# Designing a nanobody against a RelE/ParE family toxin

A phenylalanine on a strand near the target's N-terminus offers a binder an aromatic ring, flanked by helical surface that mixes hydrophobic and charged side chains. The target is a RelE/ParE family toxin from a type II toxin-antitoxin system of Mucilaginibacter, and the binder is a nanobody. Every structure and binding effect described here is predicted by computation, not measured.

Target sequence: MSFEFRTIPNFDRELKKLAKKYPSIKQDVSELAKSLIENPFQGESLSKNCFKVRMKITSKMAGKSGGSRVITCVKVLKERITLVSIYDKSDMENISDNFLDQVLADNGLIYTSL

Starting nanobody: QVQLQESGGGLVQAGGSLRLSCAASGTGGSIDEVGWYRQAPGKQREWVAGILPGDIPIYADFVKGRFTISRDNAKNTVFLQMNSLKPEDTAVYYCNRGISLNGSGSGPWGKGTQVTVSS

Folding the sequences together gives this model.
């Protein structure tokens, strides 16, 4: 079973910002994407079928704790992996539920469970 | 339905280069996600490289920087630039919609394009 992979405009904007700061970030995301295709359900489960997946920023200085967080939305029915947000842990500790809900709604990714 | 056609294969000496093309046609016109695969005689098909939405490239470990995947949306074409070719790169190369690291793909397979690398 293979999963289709997607990004949304919010993720693309955030990645562009991080790329100015961290030259390795595109390679780091490439490695994460490869890992997610192999195992879509990794990371910390959040609401709305999203996962918070930790990704190391290779060009970030040694001794800094944490790394970037990538929020994925996996839809089992369509076998899709959507990269929703990426942020540096040093810039933001946690993505807010309100922000996540808004980004998902803006992209038609809201899924109601029973 | 989107149809994919491979081209650009040929005979080349070790150390040489080839550029493969994966042209999309049919309804829809554009391709969001494409994988390149290869199959040598007697072996299972294996994934080589992929290009994801957002132009994020991914590569199998054996590529080791020798191949580059790219996309030309104006021509609905995905390219695989293969440099520093080795005899072990000899195979029929296929493109397919979707990325499957185990080589299974997600759509019908074309005829592929033969790449032969001589020593």
């Amino acid at each position: 079973m293979s999963f289709e992979f997607r990004t949304i405009p919010n993720f693309d904007r955030e990645l562009k910002k991080l790329a100015k700061k961290y030259p390795s970030i595109k390679q780091d995301v490439s490695e994460l994407a490869k890992s997610l295709i192999e195992n879509p359900f990794q990371g910390e489960s959040l609401s709305k079928n999203c996962f918070k997946v930790r990704m190391k920023i290779t060009s970030k200085m040694a001794g800094k704790s944490g790394g970037s967080r990538v929020i994925t939305c996996v839809k089992v029915l369509k076998e899709r992996i959507t990269l929703v947000s990426i942020y540096d842990k040093s810039d933001m500790e946690n993505i807010s539920d309100n922000f996540l809900d808004q980004v998902l709604a803006d992209n038609g990714l809201i899924y109601t469970s029973l | 339905q989107v149809q994919l056609q491979e081209s650009g294969g040929g005979l080349v000496q070790a150390g040489g280069s080839l550029r493969l093309s994966c042209a999309a046609s049919g309804t829809g016109g554009s391709i969001d996600e494409v994988g390149w695969y290869r199959q040598a005689p007697g072996k299972q098909r294996e994934w080589v490289a992929g290009i994801l939405p957002g132009d994020i490239p991914i590569y199998a470990d054996f590529v080791k920087g020798r191949f580059t995947i790219s996309r030309d949306n104006a021509k609905n074409t995905v390219f695989l630039q293969m440099n520093s070719l080795k005899p072990e790169d000899t195979a029929v190369y296929y493109c397919n919609r979707g990325i499957s690291l185990n080589g299974s793909g997600s759509g019908p397979w074309g005829k592929g394009t033969q790449v032969t690398v001589s020593s």

Numbering is sequential along each chain and follows no antibody scheme. Each candidate is made from, and compared with, the parent sequence, meaning the best design so far.

## CDR2 and CDR3 along the target's helices

What does I56Y, in the binder's CDR2, do?

The modelled interaction gets much stronger, and the candidate becomes the parent sequence. Ile56 rests against target Val29 and Ser30. Tyr56 keeps both and also reaches target Phe5 and Leu15. The larger ring probably fills hydrophobic space between strand and helices, outweighing some packing lost elsewhere.

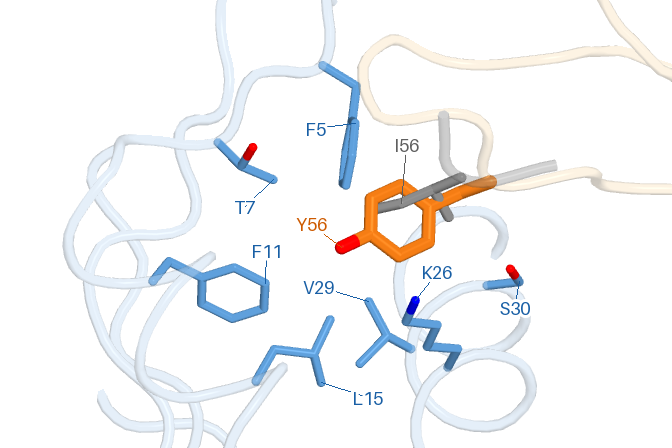
I56Y near target Phe5, Leu15, Val29 and Ser30, with the old side chain gray, the new one orange and target residues blue. Only one of the repeated predictions is pictured each time, with dashes for its possible hydrogen bonds; the description keeps to bonds found in a majority of the models.

How does L101K, in CDR3, fare?

Computed binding goes down sharply. Leu101 lies against target Ile37 and Glu38, whereas lysine forms a salt bridge with Glu38 and leaves Ile37. Binder Trp47 also loses target Lys34. The new charge pair apparently cannot repay the lost packing.

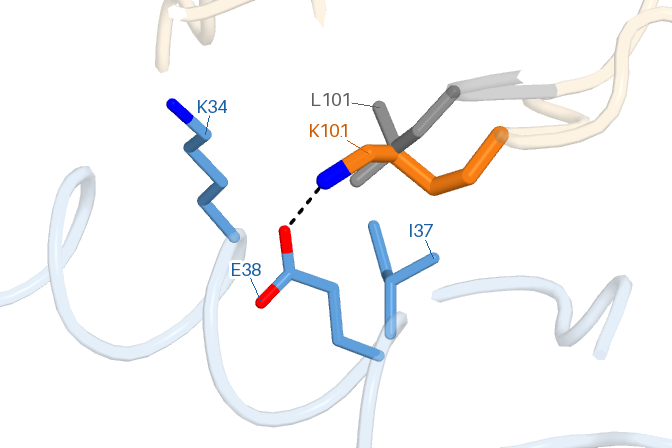
L101K beside target Lys34, Ile37 and Glu38.

## The strand face and the CDR2 flank

What follows from combining E33W, L52Y and I99Y, one in each CDR?

The candidate comes out far behind in the prediction, with no reliable placement on the target. In the parent sequence, Glu33 grazes the target's strand, Leu52 nestles against target Phe5 and Ile37, and the backbone of Ile99 hydrogen-bonds to target Ser2. The added rings may crowd this region, but none can be blamed alone.

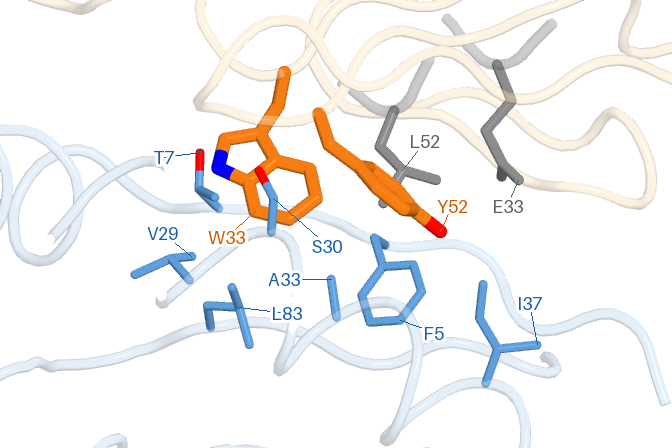
L52Y and E33W, with target residues including Phe5, Thr7 and Ile37.

What about E33R and L52W together with S104V in CDR3?

This set is predicted to destabilize the complex greatly, and its binding geometry is uncertain. Binder Ser104 has no lasting target contact to lose, so suspicion falls on the two substitutions facing the strand, though their effects are not separated.

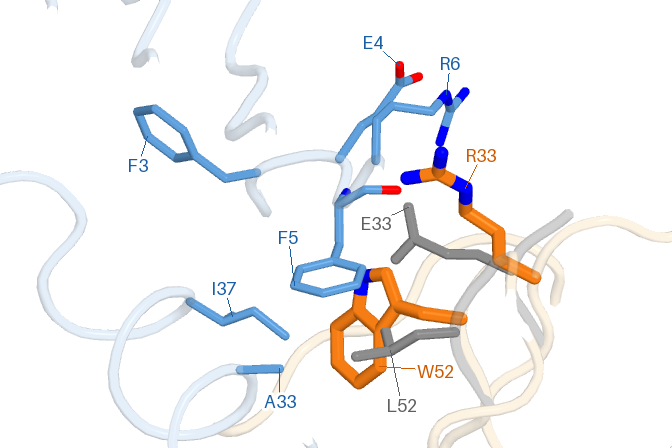
L52W and E33R laid onto the parent's pose, near target Glu4, Phe5, Arg6 and Ile37.

Where does Y59E, in CDR2, leave the design?

Computed binding stays about level, and the parent sequence is kept. Both residues hydrogen-bond to target Lys34 through their backbone, which may explain the tolerance. A new salt bridge between binder Lys64 and target Glu31 brings no clear benefit.

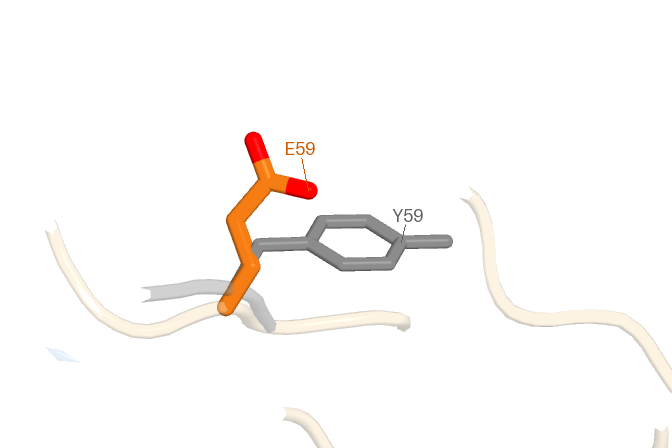
Y59E, with no target residue close enough to be drawn.

## Around the hydrophobic patch

How do L52I and P57Y in CDR2 perform alongside L101Y?

Together they are predicted to impair binding severely. Ile52 keeps target Phe5 but loses Ile37, and binder Tyr56 slips off Phe5. Tyr57 only brushes target Ser30, as proline does, and Tyr101 retains leucine's partners. Looser packing at the patch is a plausible cause, despite new contacts from binder Glu33 and Ile58, but no substitution is isolated.

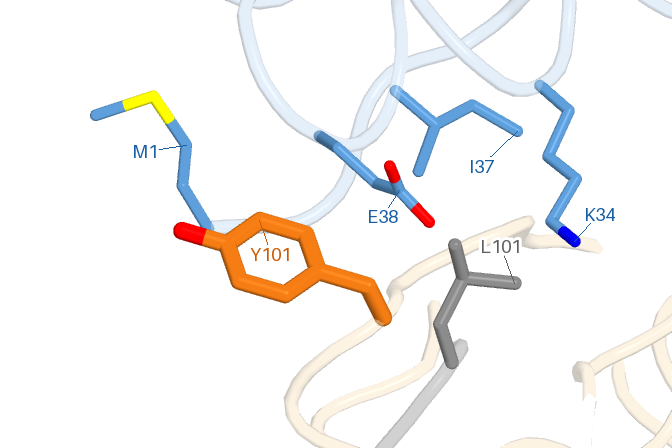
L101Y with target Met1, Lys34, Ile37 and Glu38.

What happens with L52R alone?

The modelled interaction gets far weaker. Leucine's contacts with target Phe5 and Ile37 give way to a complex with no dependable arrangement. A long, charged side chain probably suits this nonpolar spot poorly.

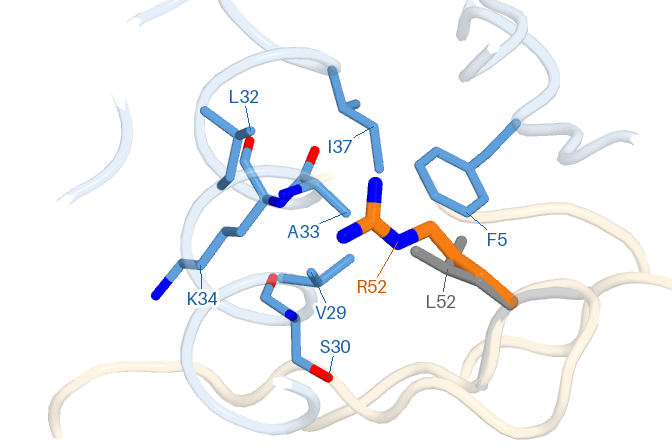
L52R laid onto the parent's pose, near target Phe5, Ala33 and Ile37.

What is the effect of Y56Q?

Computed binding falls steeply. Tyr56 spans target Phe5, Leu15, Val29 and Ser30, while the glutamine candidate cannot be placed with confidence. A flexible amide seems a poor replacement for a broad ring.

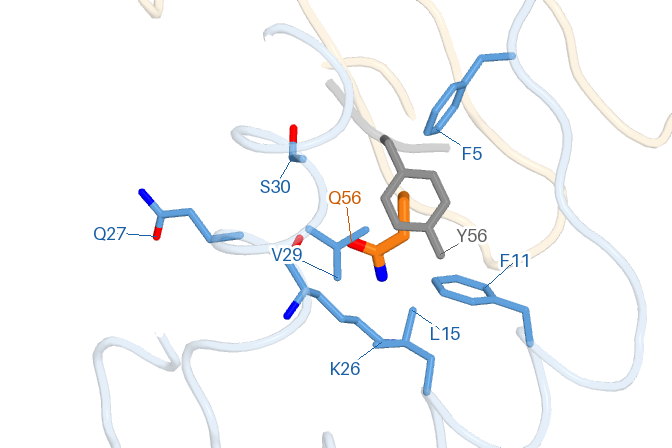
Y56Q among target Phe5, Leu15, Val29 and Ser30.

How does L52F compare with the parent sequence?

It comes out far behind in the prediction. The binder shifts, and Phe52 lies along target Phe5, Arg6 and Thr7, away from Ile37. New hydrogen bonds form with the strand, but binder Pro53 and Tyr56 lose target Phe5, and binder Trp47 loses target Lys34. Shape appears to matter here as well as hydrophobicity.

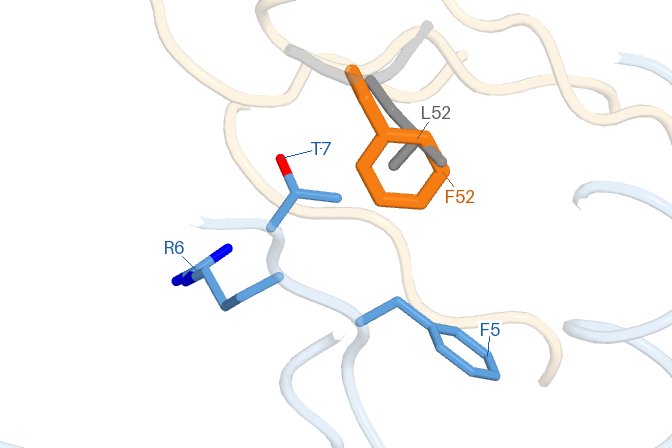
L52F with target Phe5, Arg6 and Thr7, the old binder laid onto the new pose.

What does L101S do in CDR3?

It is predicted to destabilize the complex considerably. Where leucine covers target Ile37 and Glu38, serine only skims Glu38, and binder Tyr56 loses target Phe5 too. As with lysine, leaving Ile37 uncovered is a likely cost.

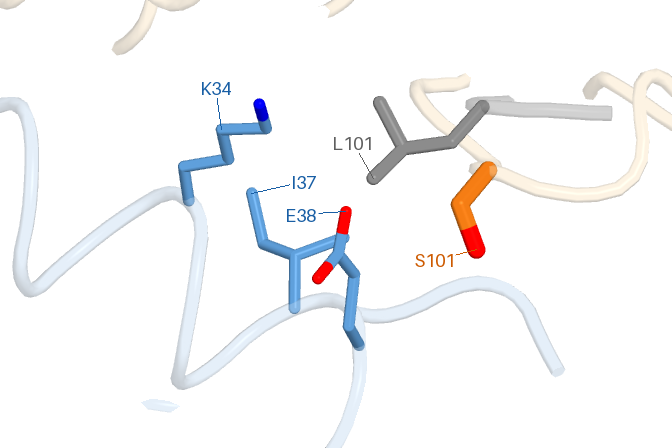
L101S beside target Lys34, Ile37 and Glu38.

## The target's N-terminal segment and the interface rim

How does the complex respond to I99D in CDR3?

The modelled interaction weakens greatly, and no trustworthy pose emerges. Ile99 bonds to target Ser2 through its backbone, which aspartate could also do, so that contact does not explain the result. A negative charge near target Glu4 and Ile37 may be unwelcome.

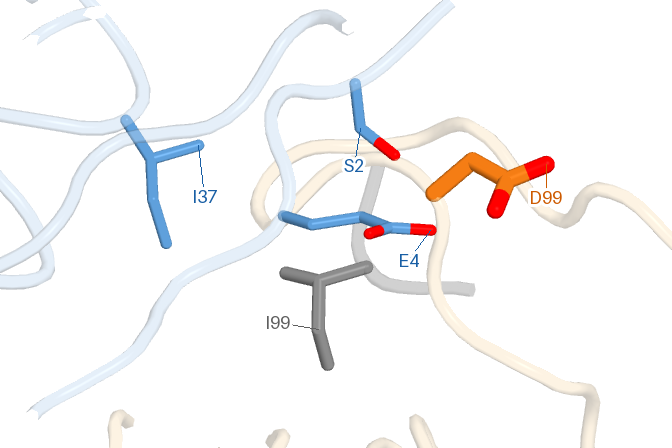
I99D laid onto the parent's pose, with target Ser2, Glu4 and Ile37.

What comes of D32N in CDR1?

This substitution is predicted to impair binding heavily. Asp32 forms a salt bridge with target Arg6, whereas Asn32 hydrogen-bonds to target Asp12 in a different pose. Removing the charge without supplying another contact to Arg6 may let the binder reorient.

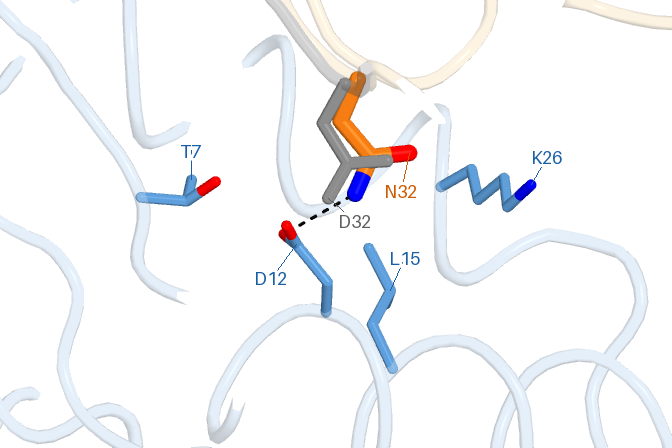
D32N with target Thr7, Asp12, Leu15 and Lys26, the old binder laid onto the new pose.

How does S106R, in CDR3, turn out?

Computed binding goes up, and this candidate becomes the parent sequence. Ser106 has no consistent partner. Arg106 lies against target Glu4, forms salt bridges with it and target Glu79, and hydrogen-bonds to the backbone of target Ser2. The backbone of binder Leu101 also gains a bond to Ser2. Arginine's length and charge seem well matched to this acidic edge.

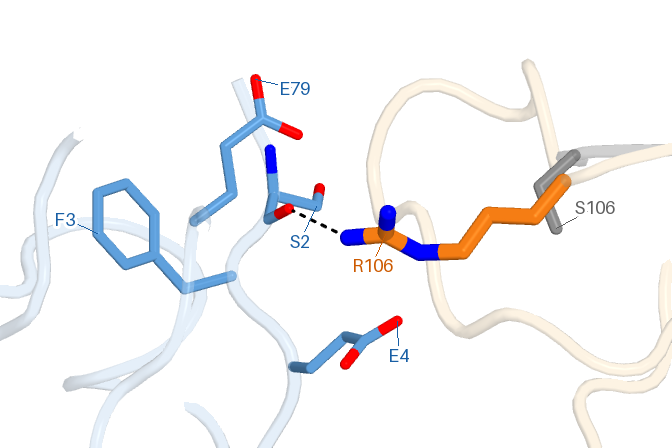
S106R with target Ser2, Phe3, Glu4 and Glu79.

What does S100N, in the same loop, do?

Predicted binding is essentially unchanged, so Ser100 stays. Asparagine turns a glancing contact with target Ser2 into a hydrogen bond, which may be worth little more than the bonds to water it replaces.

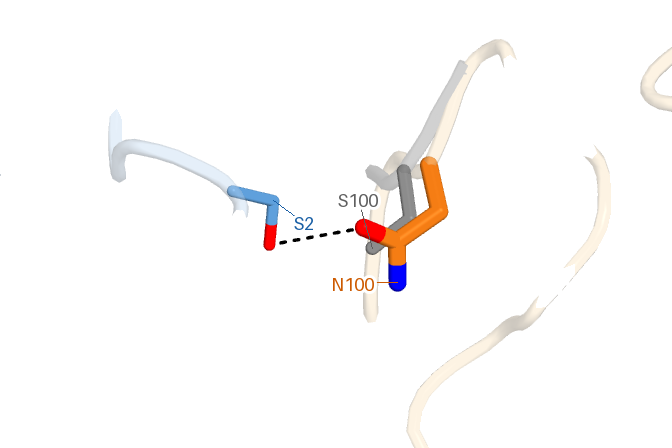
S100N beside target Ser2.

What results from P57K in CDR2?

The candidate finishes about even in the prediction and is not carried forward. Lysine preserves proline's backbone hydrogen bond to target Ser30, suggesting that the side chain matters little. Elsewhere, binder Ile99 takes over from Leu101 in bonding to target Ser2 and also meets target Ile37.

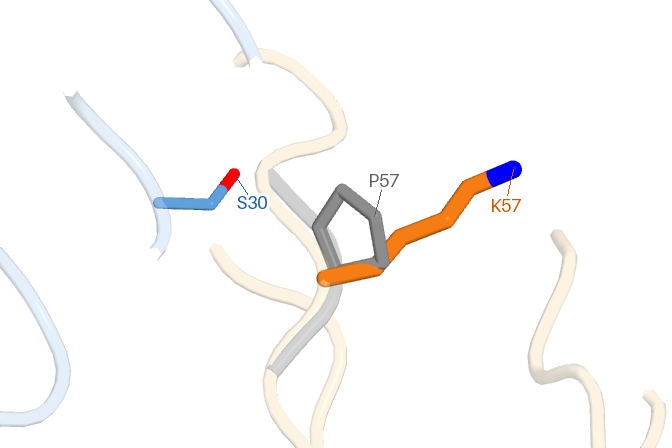
P57K beside target Ser30.

How do D32Y, P57E and I99V, spread across the CDRs, fare together?

They are predicted to improve binding, and all are kept. Asp32 has no stable contact in this parent sequence, while Tyr32 leans on target Arg6. Glu57 retains the backbone bond to target Ser30, which binder Ile58 now also contacts. Val99 grazes target Ser2, like isoleucine, and Ile37 as well. A ring against arginine is an attractive explanation, but the gain belongs to the whole set.

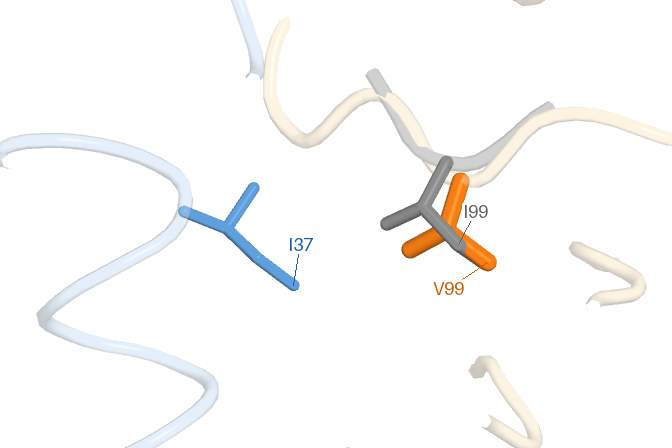
I99V beside target Ile37.

## The whole interface

The best design carries D32Y, I56Y, P57E, I99V and S106R. It comes out far ahead of the starting nanobody in the prediction, with a confidently modelled interface.

Final sequence: QVQLQESGGGLVQAGGSLRLSCAASGTGGSIYEVGWYRQAPGKQREWVAGILPGDYEIYADFVKGRFTISRDNAKNTVFLQMNSLKPEDTAVYYCNRGVSLNGSGRGPWGKGTQVTVSS

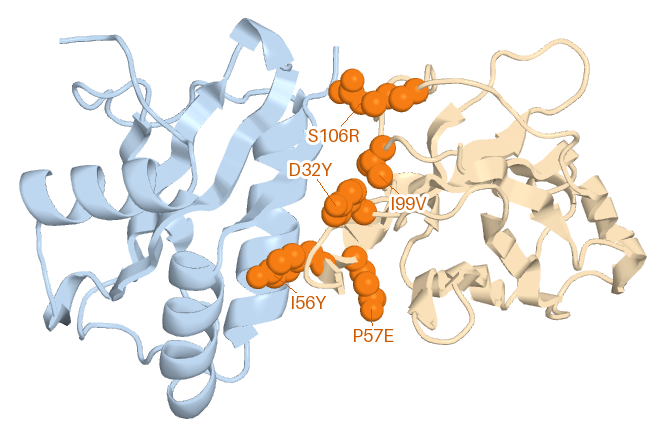
The whole final complex, with the target pale blue, the binder pale orange and side chains that differ from the start as orange spheres.

The predictions favor a closely fitted hydrophobic center. That means an aromatic side chain at binder position 56 to reach target Phe5 and Leu15, leucine at 52 against target Phe5 and Ile37, and leucine at 101 along the helix bearing target Glu38.

At the rim, they favor arginine at binder position 106, facing target Glu4 and Glu79. Binder Tyr32 against target Arg6 is supported only as part of a combination. Binder Glu33 holds the target's strand, while framework residues Trp47 and Asp61 engage target Lys34. Binder positions 57 and 59 bond through their backbones and tolerate the charged residues tried.

The predictions argue against arginine or phenylalanine at binder position 52, glutamine at 56, lysine or serine at 101, aspartate at 99 and asparagine at 32. They also disfavor adding several bulky side chains around the target's strand at once.